# Mutating an antibody Fv against a Treponema transcriptional regulator

The target was a winged helix-turn-helix transcriptional regulator from Treponema parvum.

Target sequence: MDIEKIYNAFREEIPVFTAFSDDERFKLFLRILQAGETGIHVNAVKALSHLSRPAVSHHLKILKTCGLIDFRKSGTKIYYYVSCKDKFSKLKKNLSILSQGIQDTDLEEIASSDEIKEILGSDK

Starting heavy (HC) and light (LC) chains, each numbered sequentially: VH: QVHLVQSGAEVKEPGSSVTVSCKASGGDFDDLAVSWVRQAPGQGLEWMGGIEAFPADTTSAQRFQGRVTFTADESTTTVYMDLSSLRSDDTAVYYCARLEISPERPPSSDGYYLMASWGQGTLVTVSS VL: EIVMTQSPATLSLSSGERATLSCRASRSVSNYLAWYQQKPGQAPRLLIYDASKRATGFSARFAGSGSGTEFTLTISSLQSEDSAIYYCQQADLGMRFTFGQGTKVEIK

Backbone model:
């Protein structure tokens, strides 16, 4: 098992976990997902939420920045859609690697390895 | 802090159009939200509308719909206000103002925008 | 649209007096109300937010109060540098704004 590889893979996924850690943000993501491949107009996204319009914009920015949603223009209108199939395929792969590692590995031995000590020291 | 610098004064003919630029320095373009406010000589402040760089959205005051357009240029971190079909009562100082989420409120729930920083203003004179 | 009405239009007072400026909203804006100070030839400057919270750089002589439809800006012990026009503004949660027409404060 390559602990450094597991760490580096999960480090890349931290933004996705952070993005889904807010219940209202996750609800907004699900509403965009429900609109399917045609997407949902920005005004409709903002109107569906009980949050202030700036608060909705804040959540949409987080979802966009981490690659979970994107937008496209159709004429003069902007539509949001879920854009994370590849990202989720990668996440699923990385979780499977960690899950297998947990099942197969003594955590005490991992914590004492030179690879983990180097990673933990360099990351502070 | 964000610093806003606007384009210079302009003299325009009735029926023409004007573009006022507002260059932002400091901060991230994706965090940029700008409101536009005008002030006719001896008059009060009048909100015109604004733009968010992301989620790429604009809002216009109802009285200016059809005449005003807001755009942004990421490469120069500049927002633009275009006002068309100018008339003499459009003579005013035009301000851009950076919008910031209210302090002490969670931005994720009931945060709202405040006009925290203002450009120096741009005088547009419509002569005829 | 929400109409913001300010009174009086002009307030002429002596240095050291208390100035009281009123702002009325045509419907409730909760406490999403700001005040701005504008001196001649300058851009407006954020003074009060959340109806009562003072922006950085303003003296404790400035105090805002009110909620719903009725708001007040008080300037205790008026100073010469306080001579300006003061605007109230509702901040719509939908990112739309309206201003009152302004109250001019003058020192006699």
């Amino acid at each position: 098992m390559d602990i450094e590889k597991i760490y580096n893979a999960f480090r890349e996924e931290i933004p996705v976990f952070t993005a889904f850690s807010d219940d209202e943000r996750f609800k907004l993501f699900l509403r965009i997902l429900q609109a399917g491949e045609t997407g949902i107009h920005v005004n409709a996204v903002k109107a569906l939420s009980h949050l202030s319009r700036p608060a909705v914009s804040h959540h949409l920015k987080i979802l966009k920045t981490c690659g979970l949603i994107d937008f496209r223009k159709s004429g003069t209108k902007i539509y949001y859609y879920v854009s994370c199939k590849d990202k989720f395929s990668k996440l699923k792969k990385n979780l499977s690697i960690l899950s297998q590692g947990i099942q197969d590995t003594d955590l005490e031995e991992i914590a004492s390895s030179d690879e983990i000590k180097e990673i933990l020291g360099s990351d502070k | 802090q964000v610093h806003l610098v606007q384009s210079g004064a302009e003299v325009k003919e009735p029926g023409s159009s004007v573009t006022v630029s507002c260059k932002a320095s400091g901060g991230d373009f994706d965090d940029l939200a700008v409101s536009w406010v005008r002030q006719a000589p001896g008059q009060g402040l009048e909100w015109m509308g604004g733009i968010e760089a992301f989620p790429a959205d604009t809002t216009s005051a109802q009285r200016f719909q059809g005449r005003v357009t807001f755009t942004a240029d990421e490469s120069t971190t500049t927002v633009y206000m275009d006002l068309s079909s100018l008339r003499s009562d459009d003579t005013a100082v035009y301000y851009c103002a950076r919008l910031e989420i209210s302090p002490e409120r969670p931005p994720s729930s009931d945060g709202y925008y405040l006009m925290a920083s203002w450009g120096q203003g741009t005088l547009v004179t419509v002569s005829s | 649209e929400i109409v913001m009405t300010q009174s009086p239009a002009t307030l002429s007072l002596s240095s050291g007096e208390r100035a009281t400026l009123s702002c009325r909203a045509s419907r409730s804006v909760s406490n999403y109300l700001a005040w701005y100070q504008q001196k001649p030839g300058q851009a407006p400057r954020l003074l009060i937010y959340d109806a009562s919270k003072r922006a950085t750089g303003f003296s404790a002589r400035f105090a805002g109060s009110g909620s719903g439809t009725e708001f007040t800006l008080t300037i205790s012990s008026l100073q010469s540098e306080d001579s300006a026009i003061y605007y109230c503004q509702q901040a719509d949660l939908g990112m739309r704004f309206t201003f009152g027409q302004g109250t001019k404060v003058e020192i006699k």

All structures and binding effects here were computed, and none was measured.

## Trial 1

HC Y112R and Y113V replaced two aromatics: Tyr113 packed on target Pro54, and Tyr112 grazed it. Grafting them onto the starting design loosened its predicted grip. No reliable pose emerged, though losing ring contact with the proline may have mattered.

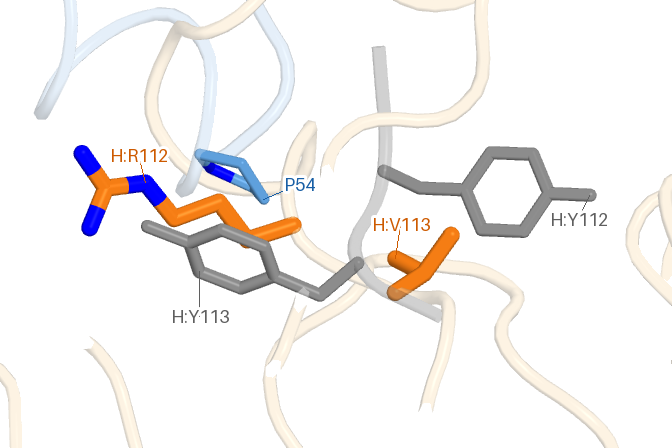
HC Y112R and Y113V, overlaid on the parent pose near target Pro54, with old side chains gray, new ones orange and target residues blue. Dashes in these pictures mark polar contacts in a single prediction; the text follows the consensus of the predictions, so the two can differ.

## Trial 2

LC L93S and M95D changed Leu93, which packed on target Ser52 and hydrogen-bonded backbone to backbone with Arg53, and Met95, which lay against target Arg53 and Pro54. Predicted binding improved, and this variant became the parent sequence.

LC Ser93 kept the backbone bond and now packed on target Arg53. LC Asp95 kept methionine's contacts and added a salt bridge to that arginine. The charge pairing plausibly helped, although neither mutation was tested alone.

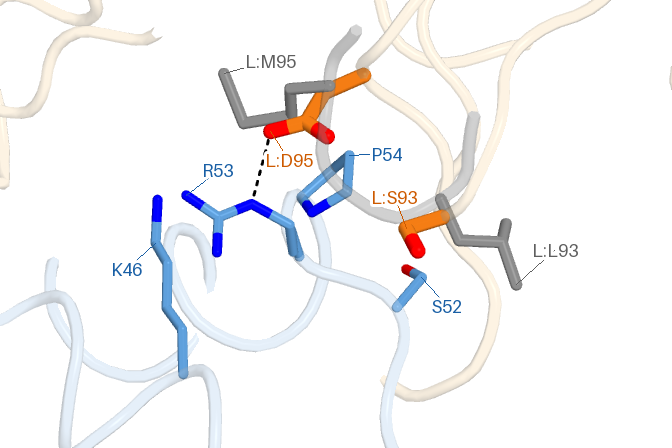
LC L93S and M95D beside target Lys46, Ser52, Arg53 and Pro54.

## Trial 3

HC F54Y, D110Q and Y113W came together. Phe54 rested on target Leu60, Lys61, Lys64, Phe71 and Tyr80, Asp110 brushed target Ser52 and Ala55, and Tyr113 met target Pro54. With these mutations, the binder was predicted to rank far below the parent sequence. Its placement was uncertain, but either enlarged aromatic might have fitted poorly.

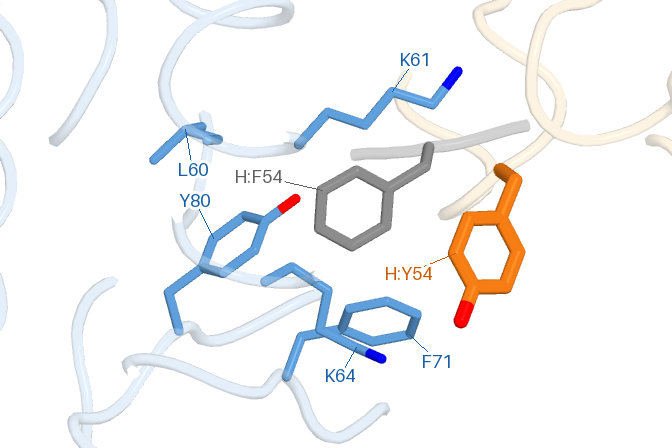
HC F54Y among target Leu60, Lys61, Lys64, Phe71 and Tyr80.

## Trial 4

HC D30S, P55Y and G111S were combined. Asp30 skimmed target Lys61, and Gly111's backbone bonded to target Ser52. Pro55 packed on target Val42, Ser57, Leu60 and Tyr80, with a backbone bond to Tyr80. The mutations weakened the modelled grip.

HC Ser30 still skimmed the lysine, Ser111 kept its bond and reached target Ala55, and HC Ile101 and Asp110 gained contacts. However, HC Tyr55 retained only packing on target Tyr80, while HC Phe54 lost target Leu60, Lys61 and Tyr80. Swapping a compact, rigid proline for tyrosine probably unsettled this loop.

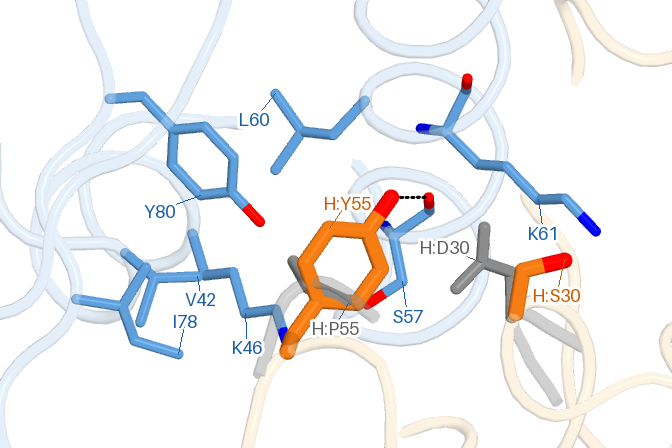
HC P55Y and D30S near target Val42, Ser57, Leu60, Lys61 and Tyr80.

## Trial 5

HC F54Y, at the phenylalanine beside target Phe71 and Tyr80, joined LC S93A and G94R. LC Ser93 bonded to target Arg53, and LC Gly94 lightly touched target Pro54. Computed binding fell sharply, leaving no dependable pose. Both F54Y variants had fared badly, which cast suspicion on the added hydroxyl, but an arginine near target Arg53 could also have been repelled.

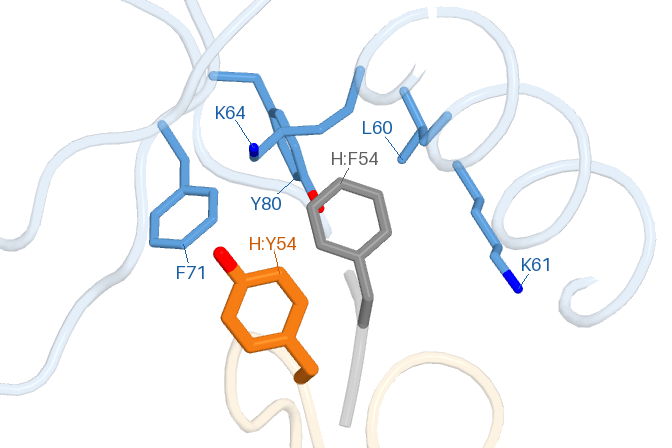
HC F54Y with target Leu60, Lys61, Lys64, Phe71 and Tyr80.

## Trial 6

HC D31E lengthened an acid paired with target Lys61, and LC S93N altered the serine on target Arg53. The variant was predicted to bind about as well as the parent sequence, which was retained. The salt bridge and backbone bond both survived, and HC Ile101 gained packing on target Pro54. These conservative swaps apparently preserved the chemistry at both sites.

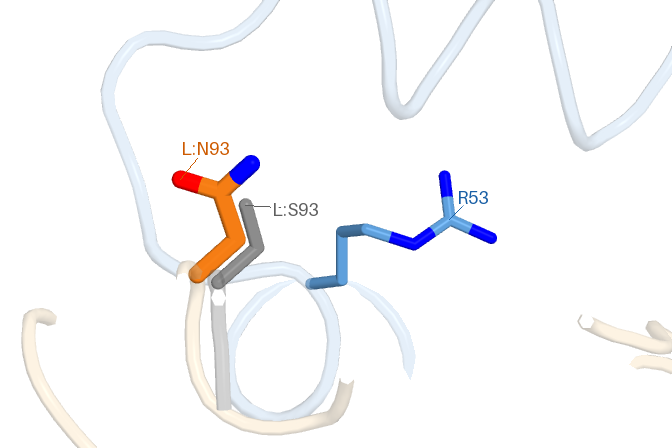
LC S93N beside target Arg53.

## Trial 7

HC S108D and S109I replaced serines whose backbones bonded to target His59 and Ser52, respectively. Introducing them loosened the predicted hold, and the complex could not be modelled with confidence. An acid near target Asp22, or a branched side chain at HC 109, may have disturbed the loop.

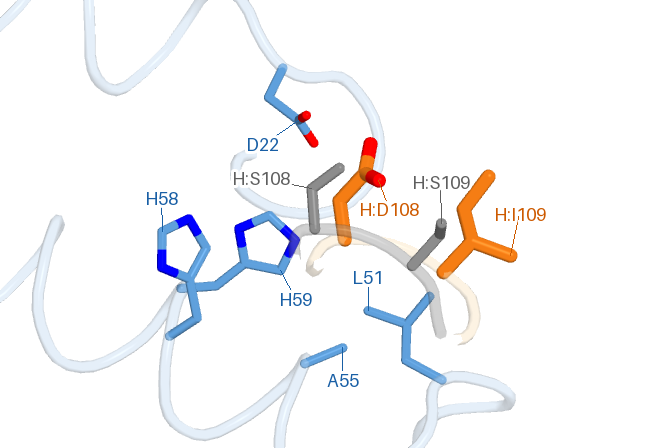
HC S108D and S109I near target Asp22, Leu51, Ala55, His58 and His59.

## Trial 8

HC S108A changed the serine bonded to target His59, while LC D95N neutralized the partner of target Arg53. Predicted binding declined, with no trustworthy pose. Alanine can still make backbone bonds, whereas asparagine cannot form a salt bridge, so the lost charge seemed the likelier cause.

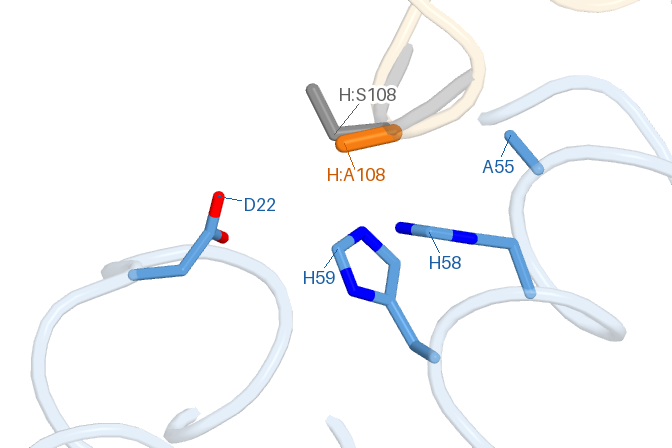
HC S108A near target Asp22, Ala55, His58 and His59.

## Trial 9

HC P107S replaced a proline packed on target His58, and LC S93R enlarged the residue against target Arg53. The binder ranked above the parent sequence in predicted binding and took its place.

LC Arg93 kept serine's contacts. HC Ser107 only grazed target Asp22, but HC Pro106 took over target His58 and HC Ile101 packed on target Pro54. HC Ser108 lost its bond to target His59. A more flexible loop may have settled better, though these contacts did not clearly explain the gain.

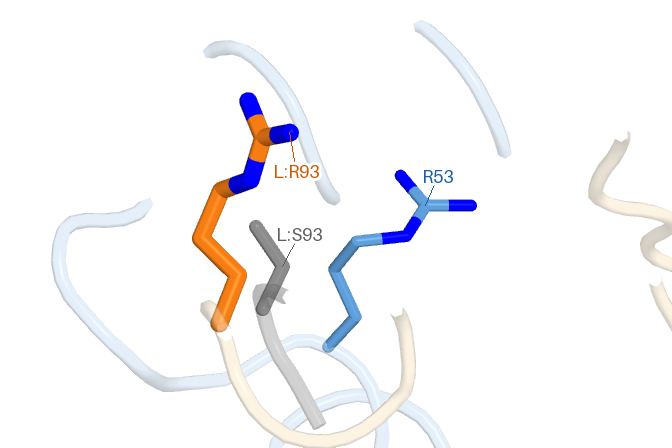
LC S93R beside target Arg53.

## Trial 10

HC S107I and S108K accompanied LC R93Y. HC Ser107 brushed target Asp22, HC Ser108 brushed target Leu51 and Ala55, and LC Arg93 held target Arg53. Adding these mutations weakened the computed grip.

HC Ile107 packed on target His58 in place of HC Pro106, HC Lys108 packed on and bonded to target His59, and LC Tyr93 preserved the Arg53 contacts. Nothing there clearly accounted for the decline.

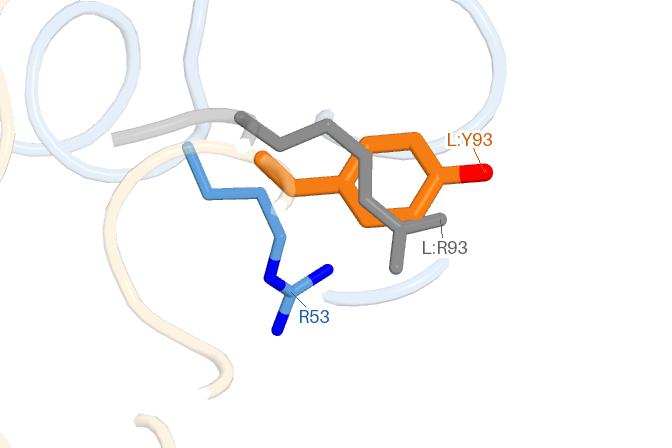
LC R93Y beside target Arg53.

## Trial 11

HC D30S, E104D and S108I changed peripheral residues: Asp30 skimmed target Lys61, Glu104 had no lasting contact, and Ser108 grazed target Leu51 and Ala55. Predicted binding was essentially unchanged, so the parent sequence stayed. HC Ser30 and Asp104 behaved like their predecessors, while Ile108 replaced Pro106 on target His58, perhaps an even trade.

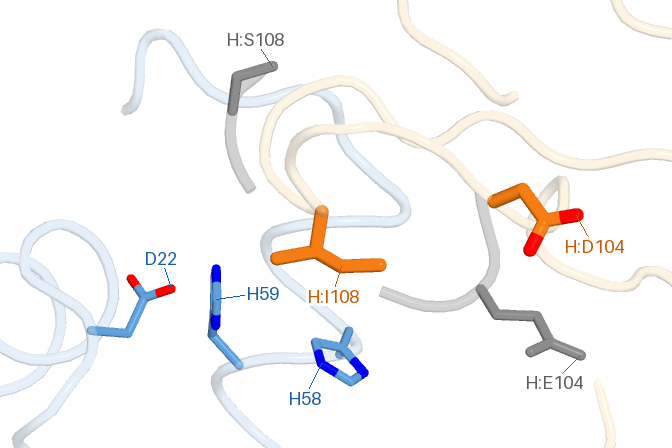
HC S108I and E104D near target Asp22, His58 and His59, with the parent overlaid on the new pose.

## Trial 12

HC D31Q changed an aspartate now only brushing target Lys61, and LC D95Y replaced the one on target Arg53 and Pro54. The binder was predicted to rank far below the parent sequence. No convincing pose was found, but exchanging the salt-bridging acid for a bulky neutral ring was the leading suspect.

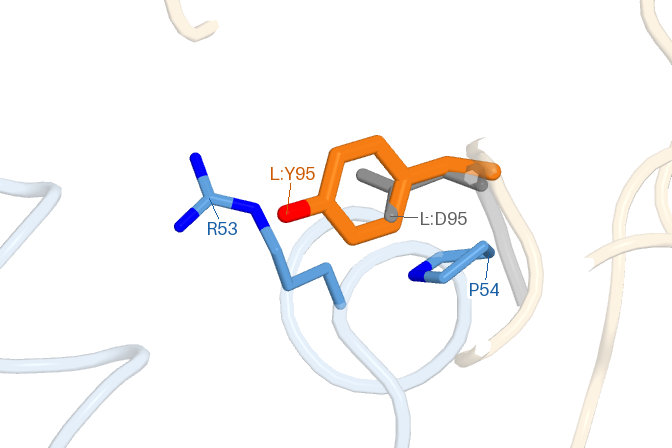
LC D95Y beside target Arg53 and Pro54.

## Trial 13

LC D95Y, at the partner of target Arg53, was paired with HC P106Q, at the proline on target His58. Together they greatly loosened the predicted grip and left the pose unresolved. Every variant that removed LC Asp95 had now lost ground, suggesting that its charge mattered.

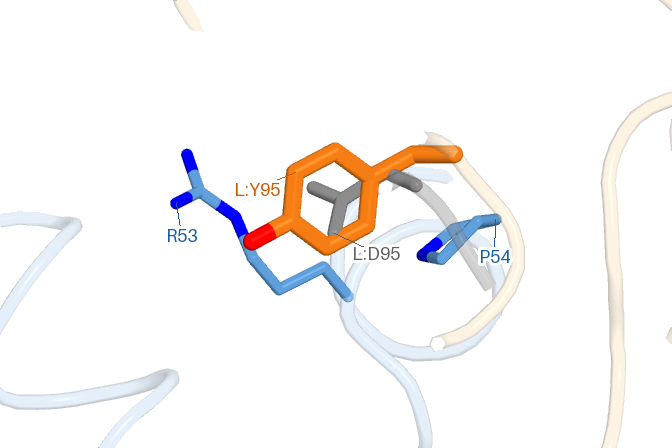
LC D95Y with target Arg53 and Pro54.

## Trial 14

HC D30Y and LC G94Y put rings where the old residues had just grazed target Lys61 and Pro54, respectively. Modelled binding dropped steeply, without a credible pose. As with G94R, a large side chain may have crowded the target or strained a turn that needed glycine.

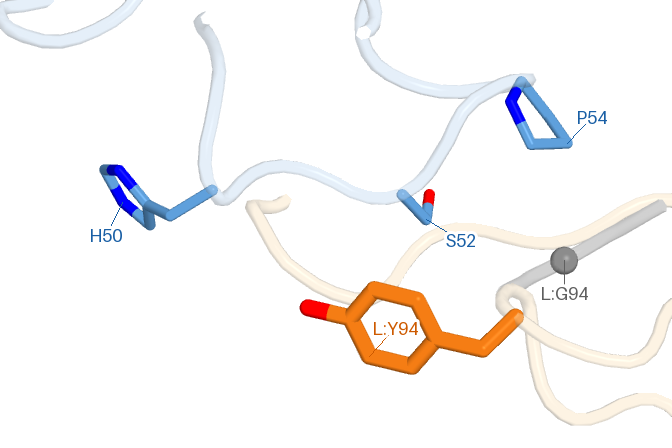
LC G94Y overlaid on the parent pose near target His50, Ser52 and Pro54.

## Trial 15

HC D31N and I101Y were combined with LC K53T. HC Asp31 brushed target Lys61, HC Ile101 packed on target Pro54, and LC Lys53 had no steady contact. The binder ranked above the parent sequence in predicted binding and was carried forward.

HC Asn31 packed on and hydrogen-bonded to target Lys61, while HC Tyr101 spanned target Pro54, Ala55 and His58. LC Thr53 remained uninvolved. HC Pro55 gained target Phe71 and Ile78, and HC Ser109 bonded to target Asp22, although HC Phe54 lost target Leu60, Lys61 and Lys64. The broader ring and new hydrogen bonds plausibly outweighed that loss, but no mutation was isolated.

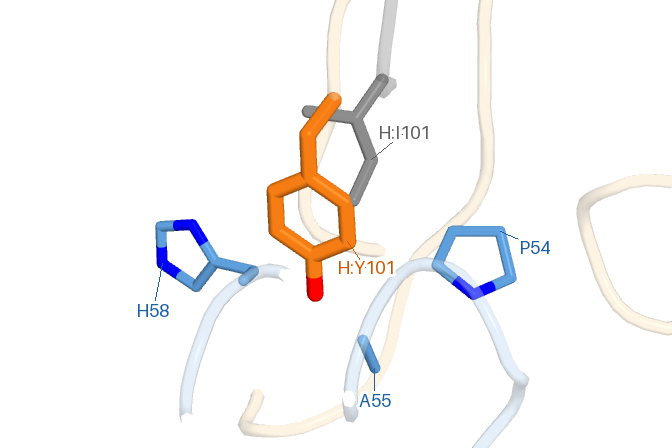
HC I101Y against target Pro54, Ala55 and His58.

## What the predictions favored

The best design came from trial 15 and carried HC D31N, I101Y and P107S with LC K53T, L93R and M95D. Its predicted binding was far better than the starting design's, with a moderately confident interface.

Final sequences: VH: QVHLVQSGAEVKEPGSSVTVSCKASGGDFDNLAVSWVRQAPGQGLEWMGGIEAFPADTTSAQRFQGRVTFTADESTTTVYMDLSSLRSDDTAVYYCARLEYSPERPSSSDGYYLMASWGQGTLVTVSS VL: EIVMTQSPATLSLSSGERATLSCRASRSVSNYLAWYQQKPGQAPRLLIYDASTRATGFSARFAGSGSGTEFTLTISSLQSEDSAIYYCQQADRGDRFTFGQGTKVEIK

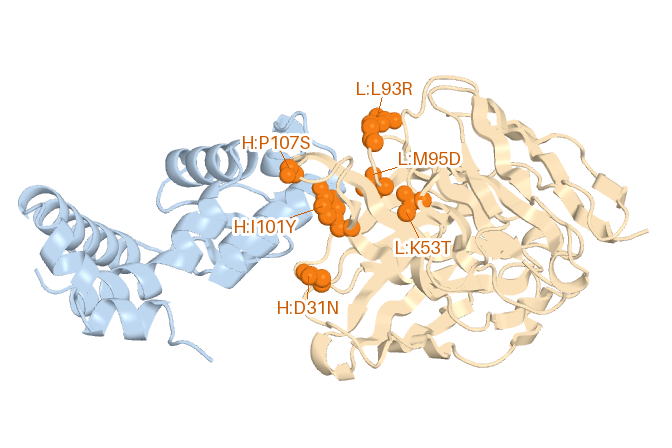
The final complex, with the target pale blue, the binder pale orange and mutated side chains as orange spheres.

The predictions favored acids facing the target's basic helix residues: LC Asp95 on Arg53, HC Glu52 on Lys46, and HC Asp57 on both. Tyrosines at HC 101 and 113 covered target Pro54, and compact HC Pro55 met target Phe71 and Ile78. Small residues at HC 109–111 supplied hydrogen bonds to target Asp22, Ser52 and His59, while a polar side chain at HC 31 suited target Lys61. LC 93 accepted varied side chains, probably because its hydrogen bond used the backbone.

The changes to avoid, each seen only alongside others, were removing the charge at LC 95, enlarging LC Gly94, replacing HC Tyr113, and placing tyrosine at HC 54 or 55.